# Nanobody design against a Taibaiella NTP transferase domain-containing protein

Target sequence: MTDPSCIGIVVCGGQSRRMGQDKSLMIYHELPQRYHLAAMLQSCCNKVLLSLNPVQEDNSAYPVLVDAAPYHYAGPAAALLTASAAFPGRDFLLLGCDYPLLDEQELHRFIKTLQQQTIAAAFYNEAAGLYEPLLAYYSAAAAHLLHAQYLEGQSSLQRLLHKVGADRYFPGHSDTIFSADNPDAARQARVLLAQRKKGGDLQ

Starting nanobody, numbered sequentially like the target: EVQLVESGGGLVQAGGSLRLSCAASGSFGSIRKMGWYRQAPGKQRVVVASITSSGSIYYSNSVKGRFTISRDNAKNTVYLQMNSLKPEDTAVYYCWLTDSSFDVYWGQGTQVTVSS

Structure prediction before any mutation:
């Protein structure tokens, strides 16, 4: 499914207390992570947005979607709930900023696994036995179900993915899903990126 | 059918000034933000300045104090007054806007060259 009607969302929301700074503005490549990922999504989506919480700002030309008030307490699900409300009937591709090792080749491989009937699909962390909900595709049907669950008091994207039996995508490089969610992990991510440059053809 | 037309670029001596203009026309939603990016040879396009529909202004550190962004809401036009120009300011300058439909539109770019 390389359908340009799928909306790409870079999830920038929330400063991690463990990181001590806005993770979406950290630089692992040439650009702050939010812009690096947005540029990557533009290769496969006609519309790409930055999803921000209400206290974040963005000075770039990328369109911004700020978490809507009904969803301020929904955690990571706020991005999808807000996007679904703004774009009824659309499908979404969500990229979180914690995955500095994701590259365009891996993203395109993931997208090629999607089919018309796919309700949701996500990178799968075999070691943890869990989906990566912010490296994931959510159809309009999945977003609709999330909204129904949210009205019943549930906002977990992980639970949604399990409930719909989301497709499990196993990345070609297992370190693709390495999460840089604290300063030590960010340093390790930079080491891993440097090793990819020495050992091979990083694009 | 949305068109952003830049004007005002050119060649100028270091220490000089230029004023860029960008007029937006066509079918777009209510403007949320307008601004300027620049791209120097061999470099990626970077933000220079932006202004929101409410009047909030941003400048990158490299131009703060030398450049002034302003807009004319009635004409859907954004301006960039560039003073105390340096050779490092040499780039293609692109105007852009985002609108209430979450679309972004770009101008074709105008060359600014600052000679030493």
């Amino acid at each position: 499914m390389t359908d340009p009607s799928c909306i790409g969302i870079v999830v920038c929301g929330g400063q991690s207390r463990r990181m001590g700074q806005d993770k979406s503005l950290m630089i692992y490549h040439e650009l702050p992570q939010r812009y690096h990922l947005a540029a990557m999504l533009q290769s496969c989506c006609n519309k790409v947005l930055l999803s921000l919480n209400p206290v974040q700002e963005d000075n770039s030309a990328y369109p911004v979607l700020v978490d809507a008030a009904p969803y301020h307490y929904a955690g990571p699900a706020a991005a999808l709930l807000t996007a679904s409300a703004a774009f009824p009937g659309r499908d979404f591709l969500l990229l979180g900023c914690d995955y500095p090792l994701l590259d365009e080749q891996e993203l395109h491989r993931f997208i090629k696994t999607l089919q018309q009937q796919t309700i949701a699909a996500a990178f799968y962390n075999e070691a943890a036995g869990l989906y990566e909900p912010l490296l994931a595709y959510y159809s309009a049907a999945a977003a609709h179900l999330l909204h129904a669950q949210y009205l019943e008091g549930q906002s977990s994207l992980q639970r949604l993915l399990h409930k719909v039996g989301a497709d499990r995508y196993f990345p070609g490089h297992s370190d693709t899903i390495f999460s840089a969610d604290n300063p030590d992990a960010a340093r390790q991510a930079r080491v891993l990126l440097a090793q990819r440059k020495k050992g091979g053809d990083l694009q | 059918e949305v068109q952003l037309v830049e004007s005002g670029g050119g060649l100028v001596q270091a220490g000089g000034s230029l004023r860029l203009s960008c007029a937006a026309s066509g079918s777009f939603g209510s403007i949320r933000k307008m601004g300027w990016y620049r791209q120097a040879p061999g470099k990626q396009r970077v933000v220079v300045a932006s202004i929101t529909s409410s009047g909030s202004i941003y400048y990158s550190n490299s131009v703060k104090g030398r450049f002034t962004i302003s807009r004319d809401n009635a004409k859907n036009t954004v301006y960039l007054q560039m003073n105390s120009l340096k050779p490092e300011d040499t780039a293609v300058y692109y105007c852009w806007l985002t609108d209430s439909s979450f679309d972004v539109y770009w101008g074709q770019g105008t060359q600014v060259t600052v000679s030493s």

All structures and binding effects described here are computed, and none has been tested by experiment.

## CDR3 and its neighbours

Y58F+T98I+D103P is predicted to weaken binding sharply, and the variant cannot be placed reliably on the target. In the parent, here the starting nanobody, CDR2's Tyr58 rests against the target's Asn59, while in CDR3 Thr98 touches the target's Pro63 and Asp103 forms a salt bridge with its Lys47. Proline removes that charge and restricts the backbone, a plausible cause, although the mutations cannot be separated.

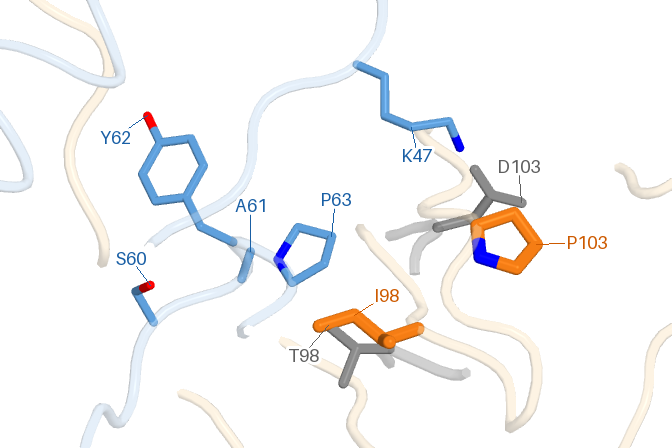
T98I and D103P near the target's Lys47, Ala61 and Pro63, with old side chains gray, new ones orange and target residues blue. Throughout, dashed lines are the polar contacts of just the one model drawn; some don't hold up in repeat predictions, and the text doesn't count them.

T98V+D103P is also a far poorer predicted binder, with no dependable pose. Tyr58 is intact this time, so the CDR3 changes suffice for the loss. Suspicion falls on the shared proline, but both variants also remove the hydroxyl of Thr98.

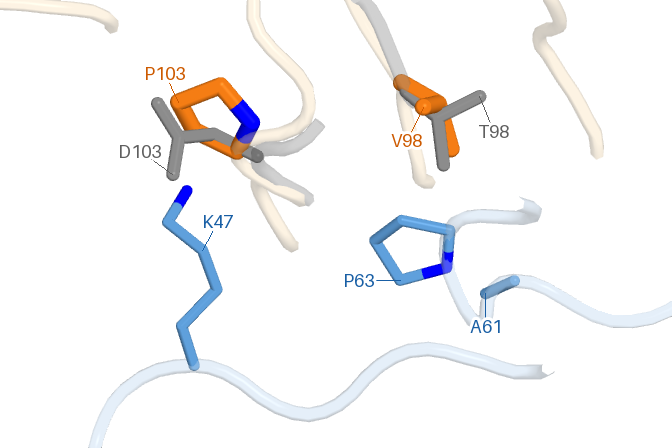
T98V and D103P, overlaid on the parent's pose, with the target's Lys47, Ala61 and Pro63.

Y58W+V104A leaves predicted binding about the same. Tryptophan lies against the target's Asn59 as tyrosine did. In CDR3, the smaller Ala104 keeps the target's Pro63 but loses its Ala61, which the binder's Thr98 picks up, perhaps in compensation. The parent stays.

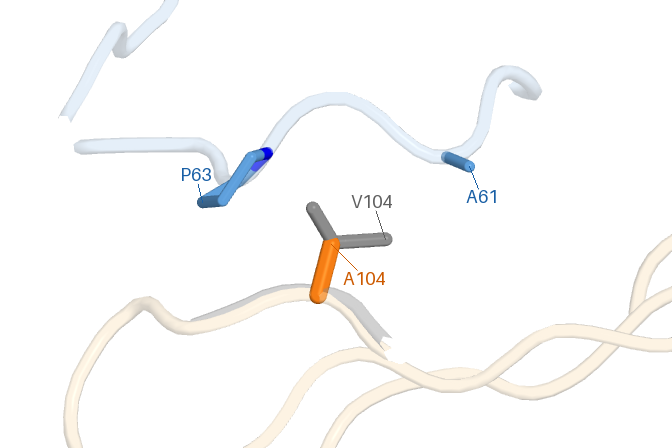
V104A beside the target's Ala61 and Pro63.

With Y58S+W96L+D103N, the modelled interface deteriorates severely and the pose becomes uncertain. The binder gives up the ring against the target's Asn59, the CDR3 tryptophan covering its Ser60 and Ala61, and the charge paired with its Lys47. Any of these losses could be responsible.

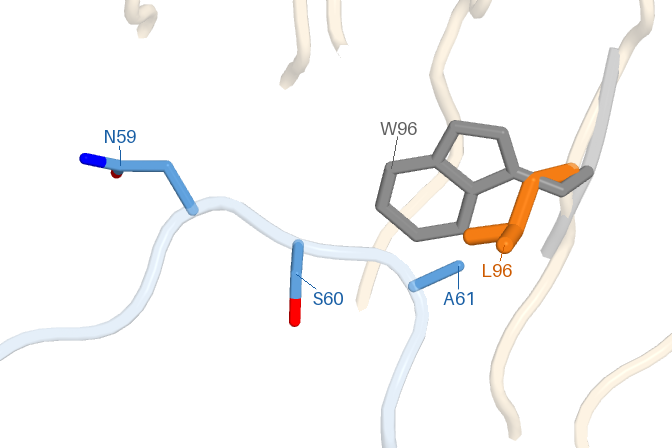
W96L, superimposed on the parent's pose, with the target's Asn59, Ser60 and Ala61.

## CDR1 and CDR2 along the target's Glu57–Tyr62 loop

S50T is predicted to strengthen binding and becomes the parent. Ser50 in CDR2 only grazes the target's Asn59, whereas threonine packs against it and hydrogen-bonds to its backbone. The binder's Lys33 also gains a hydrogen bond to the backbone of the target's Tyr62. The added methyl group probably fills a little space while holding the hydroxyl in a useful orientation.

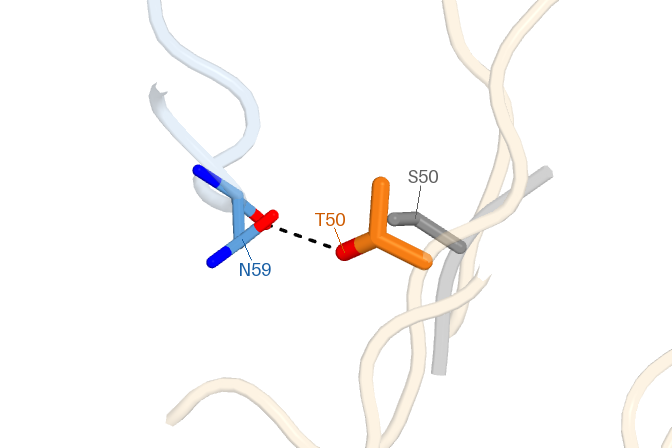
S50T next to the target's Asn59.

Y58E makes the modelled interaction weaker and is dropped. Glutamate still touches the target's Asn59, but it brings a negative charge close to the target's Glu57. Repulsion is the likely cost, possibly along with the loss of the ring's broad surface.

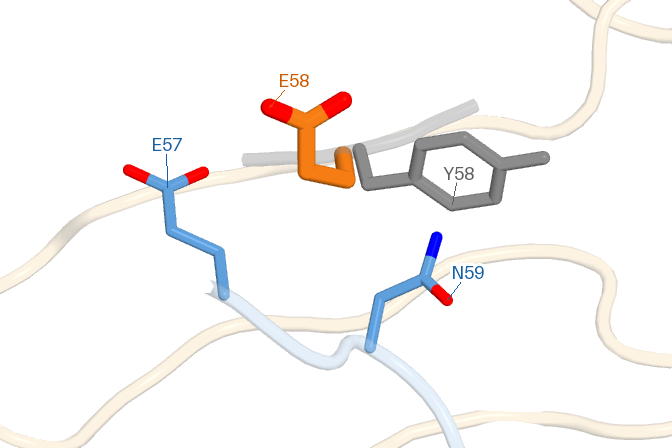
Y58E with the target's Glu57 and Asn59.

Predicted binding is much weaker with K33H, for which no trustworthy pose emerges. In the parent, Lys33 of CDR1 hydrogen-bonds to the backbone of the target's Asp58, Ser60 and Tyr62 and forms a salt bridge with Asp58. Histidine is shorter and mostly uncharged, so it presumably cannot serve this cluster of oxygen atoms. As a single mutation, this is direct evidence that the model depends on Lys33.

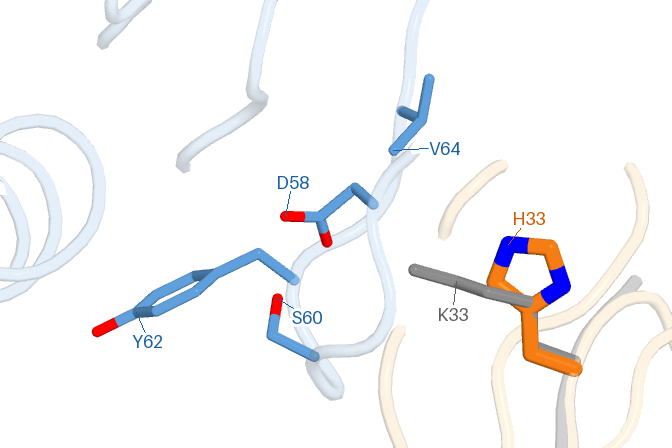
K33H, laid onto the parent's pose, with the target's Asp58, Ser60, Tyr62 and Val64.

## The CDR3 tip at the hydrophobic patch

F102Y has no clear effect on predicted binding, and phenylalanine is retained. Either ring sits against the target's Leu49, Pro63, Val64, Leu65 and Phe87, with a backbone hydrogen bond to its Lys47. The extra hydroxyl appears to be accommodated without finding a partner.

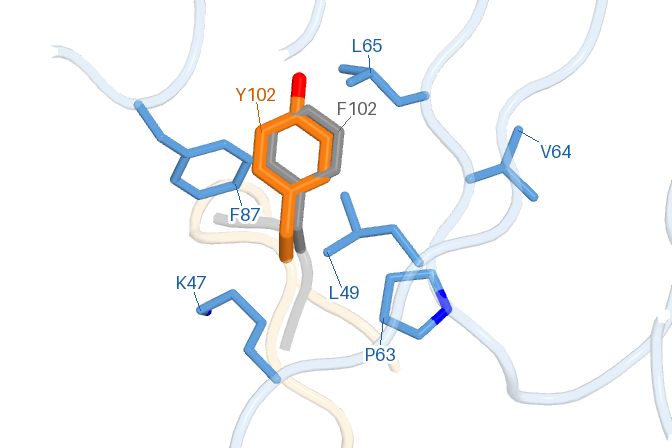
F102Y among the target's Lys47, Leu49, Pro63, Val64, Leu65 and Phe87.

## CDR2 around the target's Glu57 and Asn59

The modelled interface improves with T52L+S54N, which is carried forward. Neither original CDR2 residue touches the target consistently. Now Leu52 packs against the target's Glu57 and Asn54 hydrogen-bonds to it, suggesting that longer side chains bring this glutamate within reach. The gain comes despite lost contacts between the binder's Tyr37 and the target's Ser60, and between the binder's Val104 and the target's Pro63.

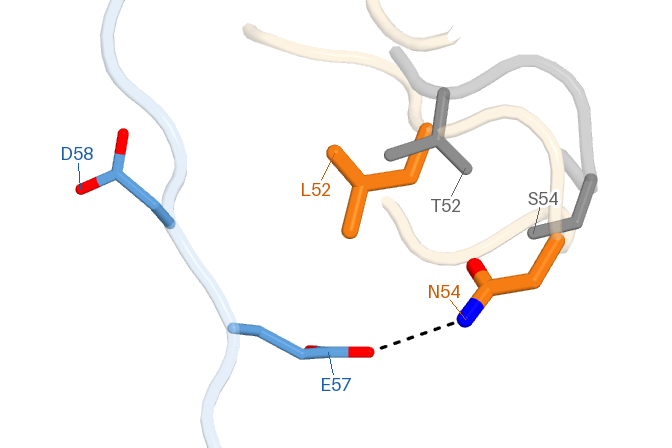
T52L and S54N near the target's Glu57 and Asp58.

T50I+Y58K+D103E is predicted to weaken binding greatly, leaving the pose unresolved. Isoleucine lacks the hydroxyl that Thr50 offers the backbone of the target's Asn59, and lysine replaces the ring resting on that residue. Glutamate keeps the charge facing the target's Lys47 but holds it farther out. Conserving that charge is not enough to rescue this combination.

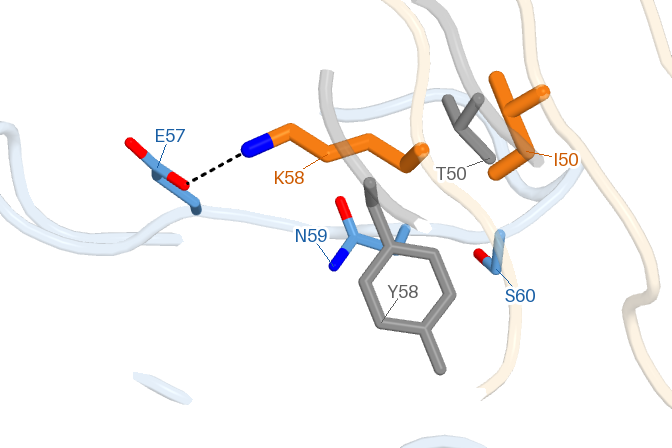
T50I and Y58K with the target's Glu57, Asn59 and Ser60.

With S56N, predicted binding is essentially unchanged, so the parent stands. Serine and asparagine at this CDR2 position both hydrogen-bond to the target's Glu57, making this an exchange of one polar partner for another. The binder's Tyr37 regains contact with the target's Ser60, without evident benefit.

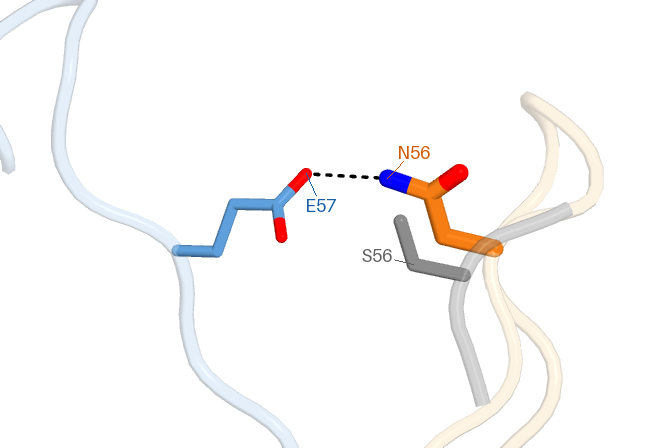
S56N beside the target's Glu57.

T50S+Y58F+S101T is a poorer predicted binder and is set aside. The contacts do not explain why: positions 50 and 58 keep their interactions with the target's Asn59, and CDR3 position 101 still only brushes its Lys47. The result fits the earlier preference for Thr50, though the other mutations may contribute.

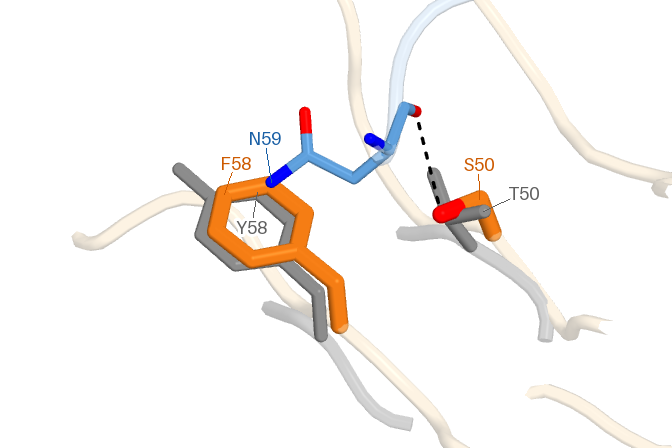
T50S and Y58F around the target's Asn59.

Reverting with N54S makes little difference to the modelled interaction, even though the hydrogen bond to the target's Glu57 disappears. That bond seems to be worth little, which points to Leu52 as the main source of the earlier paired gain. Asn54 remains in the parent.

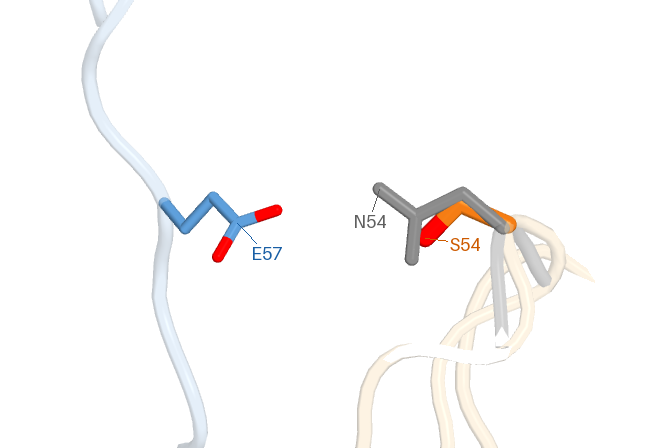
N54S next to the target's Glu57.

## CDR3 and CDR2 from the target's Lys47 to Pro63

For S56T+W96Q, the modelled interaction gets far weaker and no convincing pose is found. Threonine retains a hydroxyl that could bond to the target's Glu57, whereas glutamine takes away the broad ring over its Ser60 and Ala61. Trp96 is the likelier cause, since both variants that replace it fare very badly, but neither changes it alone.

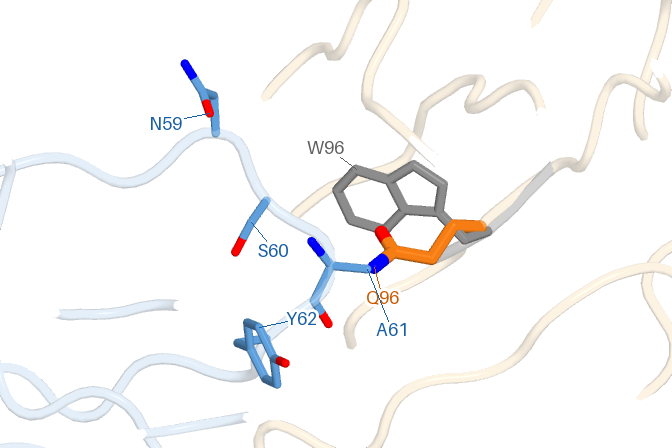
W96Q, overlaid on the parent's pose, with the target's Asn59, Ser60, Ala61 and Tyr62.

S56N+S101E+V104T is a better predicted binder and becomes the parent. Thr104 keeps valine's contact with the target's Ala61 and adds a hydrogen bond to its backbone. Asn56 now packs against the target's Glu57 as well as bonding to it, while the binder's Thr98 loses the target's Pro63. Glu101 hardly reaches the target's Lys47, although longer-range attraction is possible. S56N was neutral alone, so the CDR3 changes probably matter, with Thr104 offering the most visible explanation.

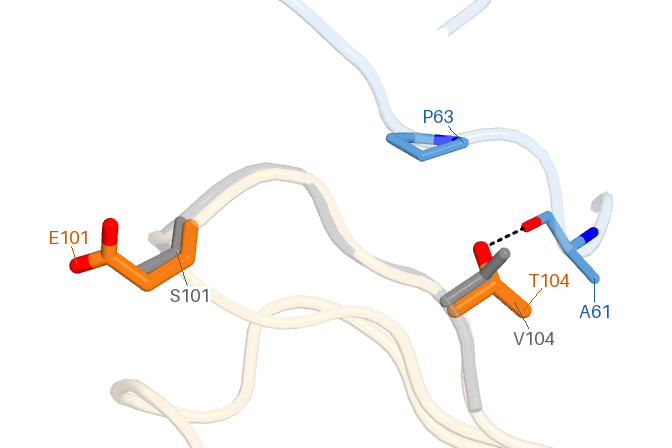
V104T and S101E, with the target's Ala61 and Pro63.

Predicted binding is weaker with N56M+E101D+D103W, which is not kept. Trp103 leans on the target's Lys47 in place of the salt bridge, and the backbone hydrogen bond to that lysine shifts from the binder's Phe102 to Asp101. Met56 gives up the hydrogen bond to the target's Glu57, and Leu52 and Asn54 lose hold of it too. Thr98 recovers the target's Pro63, but this apparently cannot offset losses at both ends of the interface.

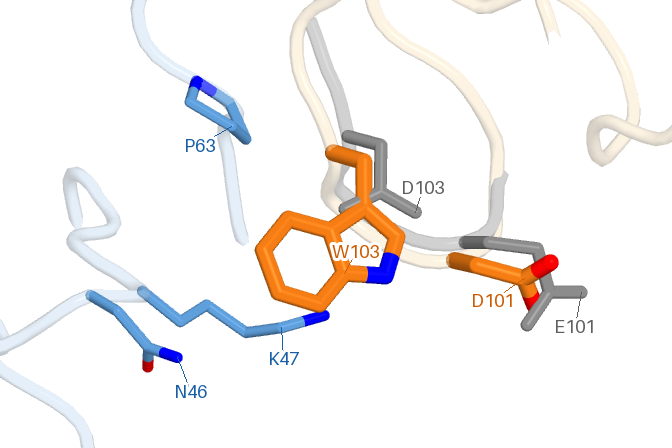
D103W and E101D near the target's Asn46, Lys47 and Pro63.

The modelled interface deteriorates drastically with T98M+F102W, and the binder has no well-defined placement. Both CDR3 side chains grow: Thr98 had rested on the target's Ala61, and Phe102 on its Leu49, Val64, Leu65 and Phe87. Crowding is a reasonable guess, since a patch that accepts tyrosine may not fit a double ring, but methionine could equally be at fault.

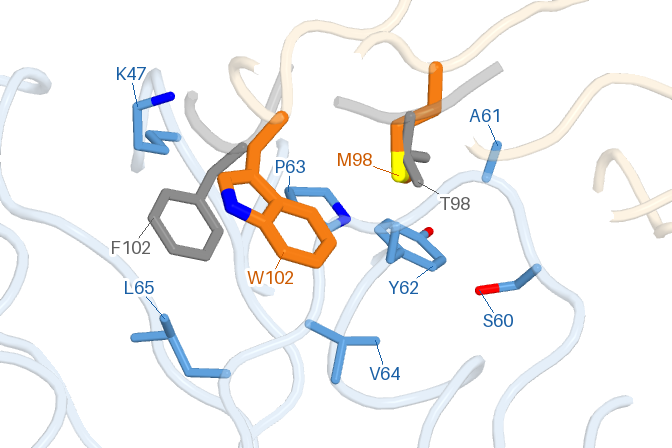
F102W and T98M, superimposed on the parent's pose, with the target's Lys47 and Ser60 through Leu65.

N56R+T98N+T104V is predicted to weaken binding, and the parent is retained. Arg56 forms a salt bridge with the target's Glu57 and a hydrogen bond to its Asn59. Asn98 bonds to the backbone of the target's Ala61, while Val104 trades its own bond there for contact with Pro63, and the framework's Gln44 gains contact with the target's Leu31. However, the binder's Leu52 and Asn54 lose the target's Glu57, and Lys33 loses its bond to the backbone of the target's Asp58. The new contacts seem to come at the expense of more useful ones.

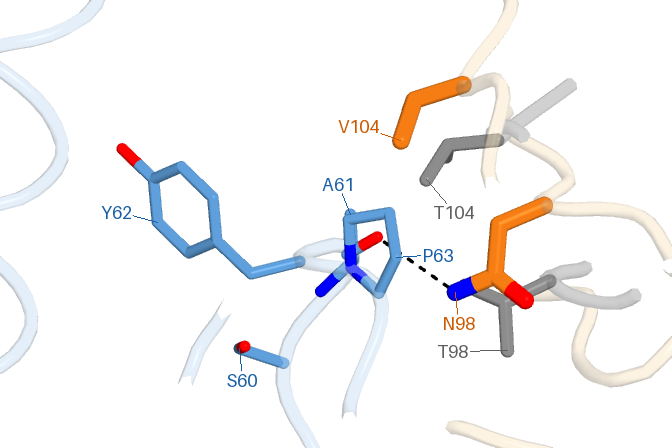
T98N and T104V with the target's Ser60, Ala61, Tyr62 and Pro63.

## The resulting design and what the target favors

The best design carries S50T+T52L+S54N+S56N+S101E+V104T. It is a far better predicted binder than the starting nanobody, and its interface is modelled with confidence.

Final sequence: EVQLVESGGGLVQAGGSLRLSCAASGSFGSIRKMGWYRQAPGKQRVVVATILSNGNIYYSNSVKGRFTISRDNAKNTVYLQMNSLKPEDTAVYYCWLTDSEFDTYWGQGTQVTVSS

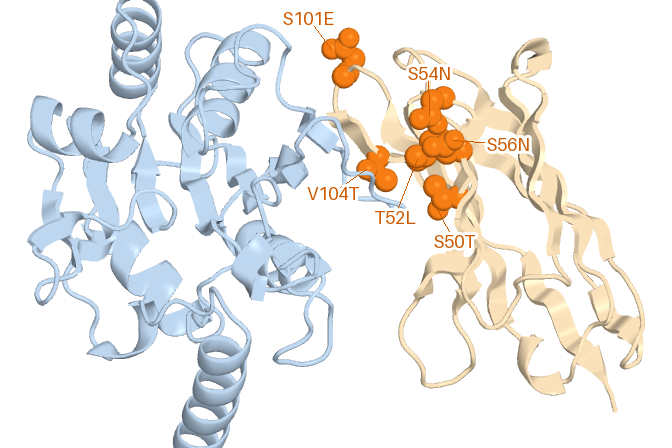
The final complex, with the target pale blue, the binder pale orange and side chains that differ from the start as orange spheres.

The predictions favor a binder that hydrogen-bonds to the exposed backbone of the target's Asp58–Tyr62 stretch. The best-supported choices are lysine at binder position 33, which also pairs with the target's Asp58, and threonine at 50, facing its Asn59. Threonine at 104 bonds to the target's Ala61, as does the framework's Tyr37, although its benefit is seen only in combination.

Around these bonds, the models favor aromatic packing: the binder's Trp96 over the target's Ser60 and Ala61, with Trp106 alongside, a ring at 58 against its Asn59, and phenylalanine or tyrosine at 102 on its Leu49, Val64, Leu65 and Phe87. The target's Glu57 suits leucine at 52 with small polar neighbours at 54 and 56, and its Lys47 suits aspartate at 103.

The predictions argue most directly against histidine at 33 and glutamate at 58. Replacing Trp96, Thr98 or Asp103, enlarging Phe102 to tryptophan, or placing a long side chain at 56 also looks risky, though each is tested only alongside other mutations.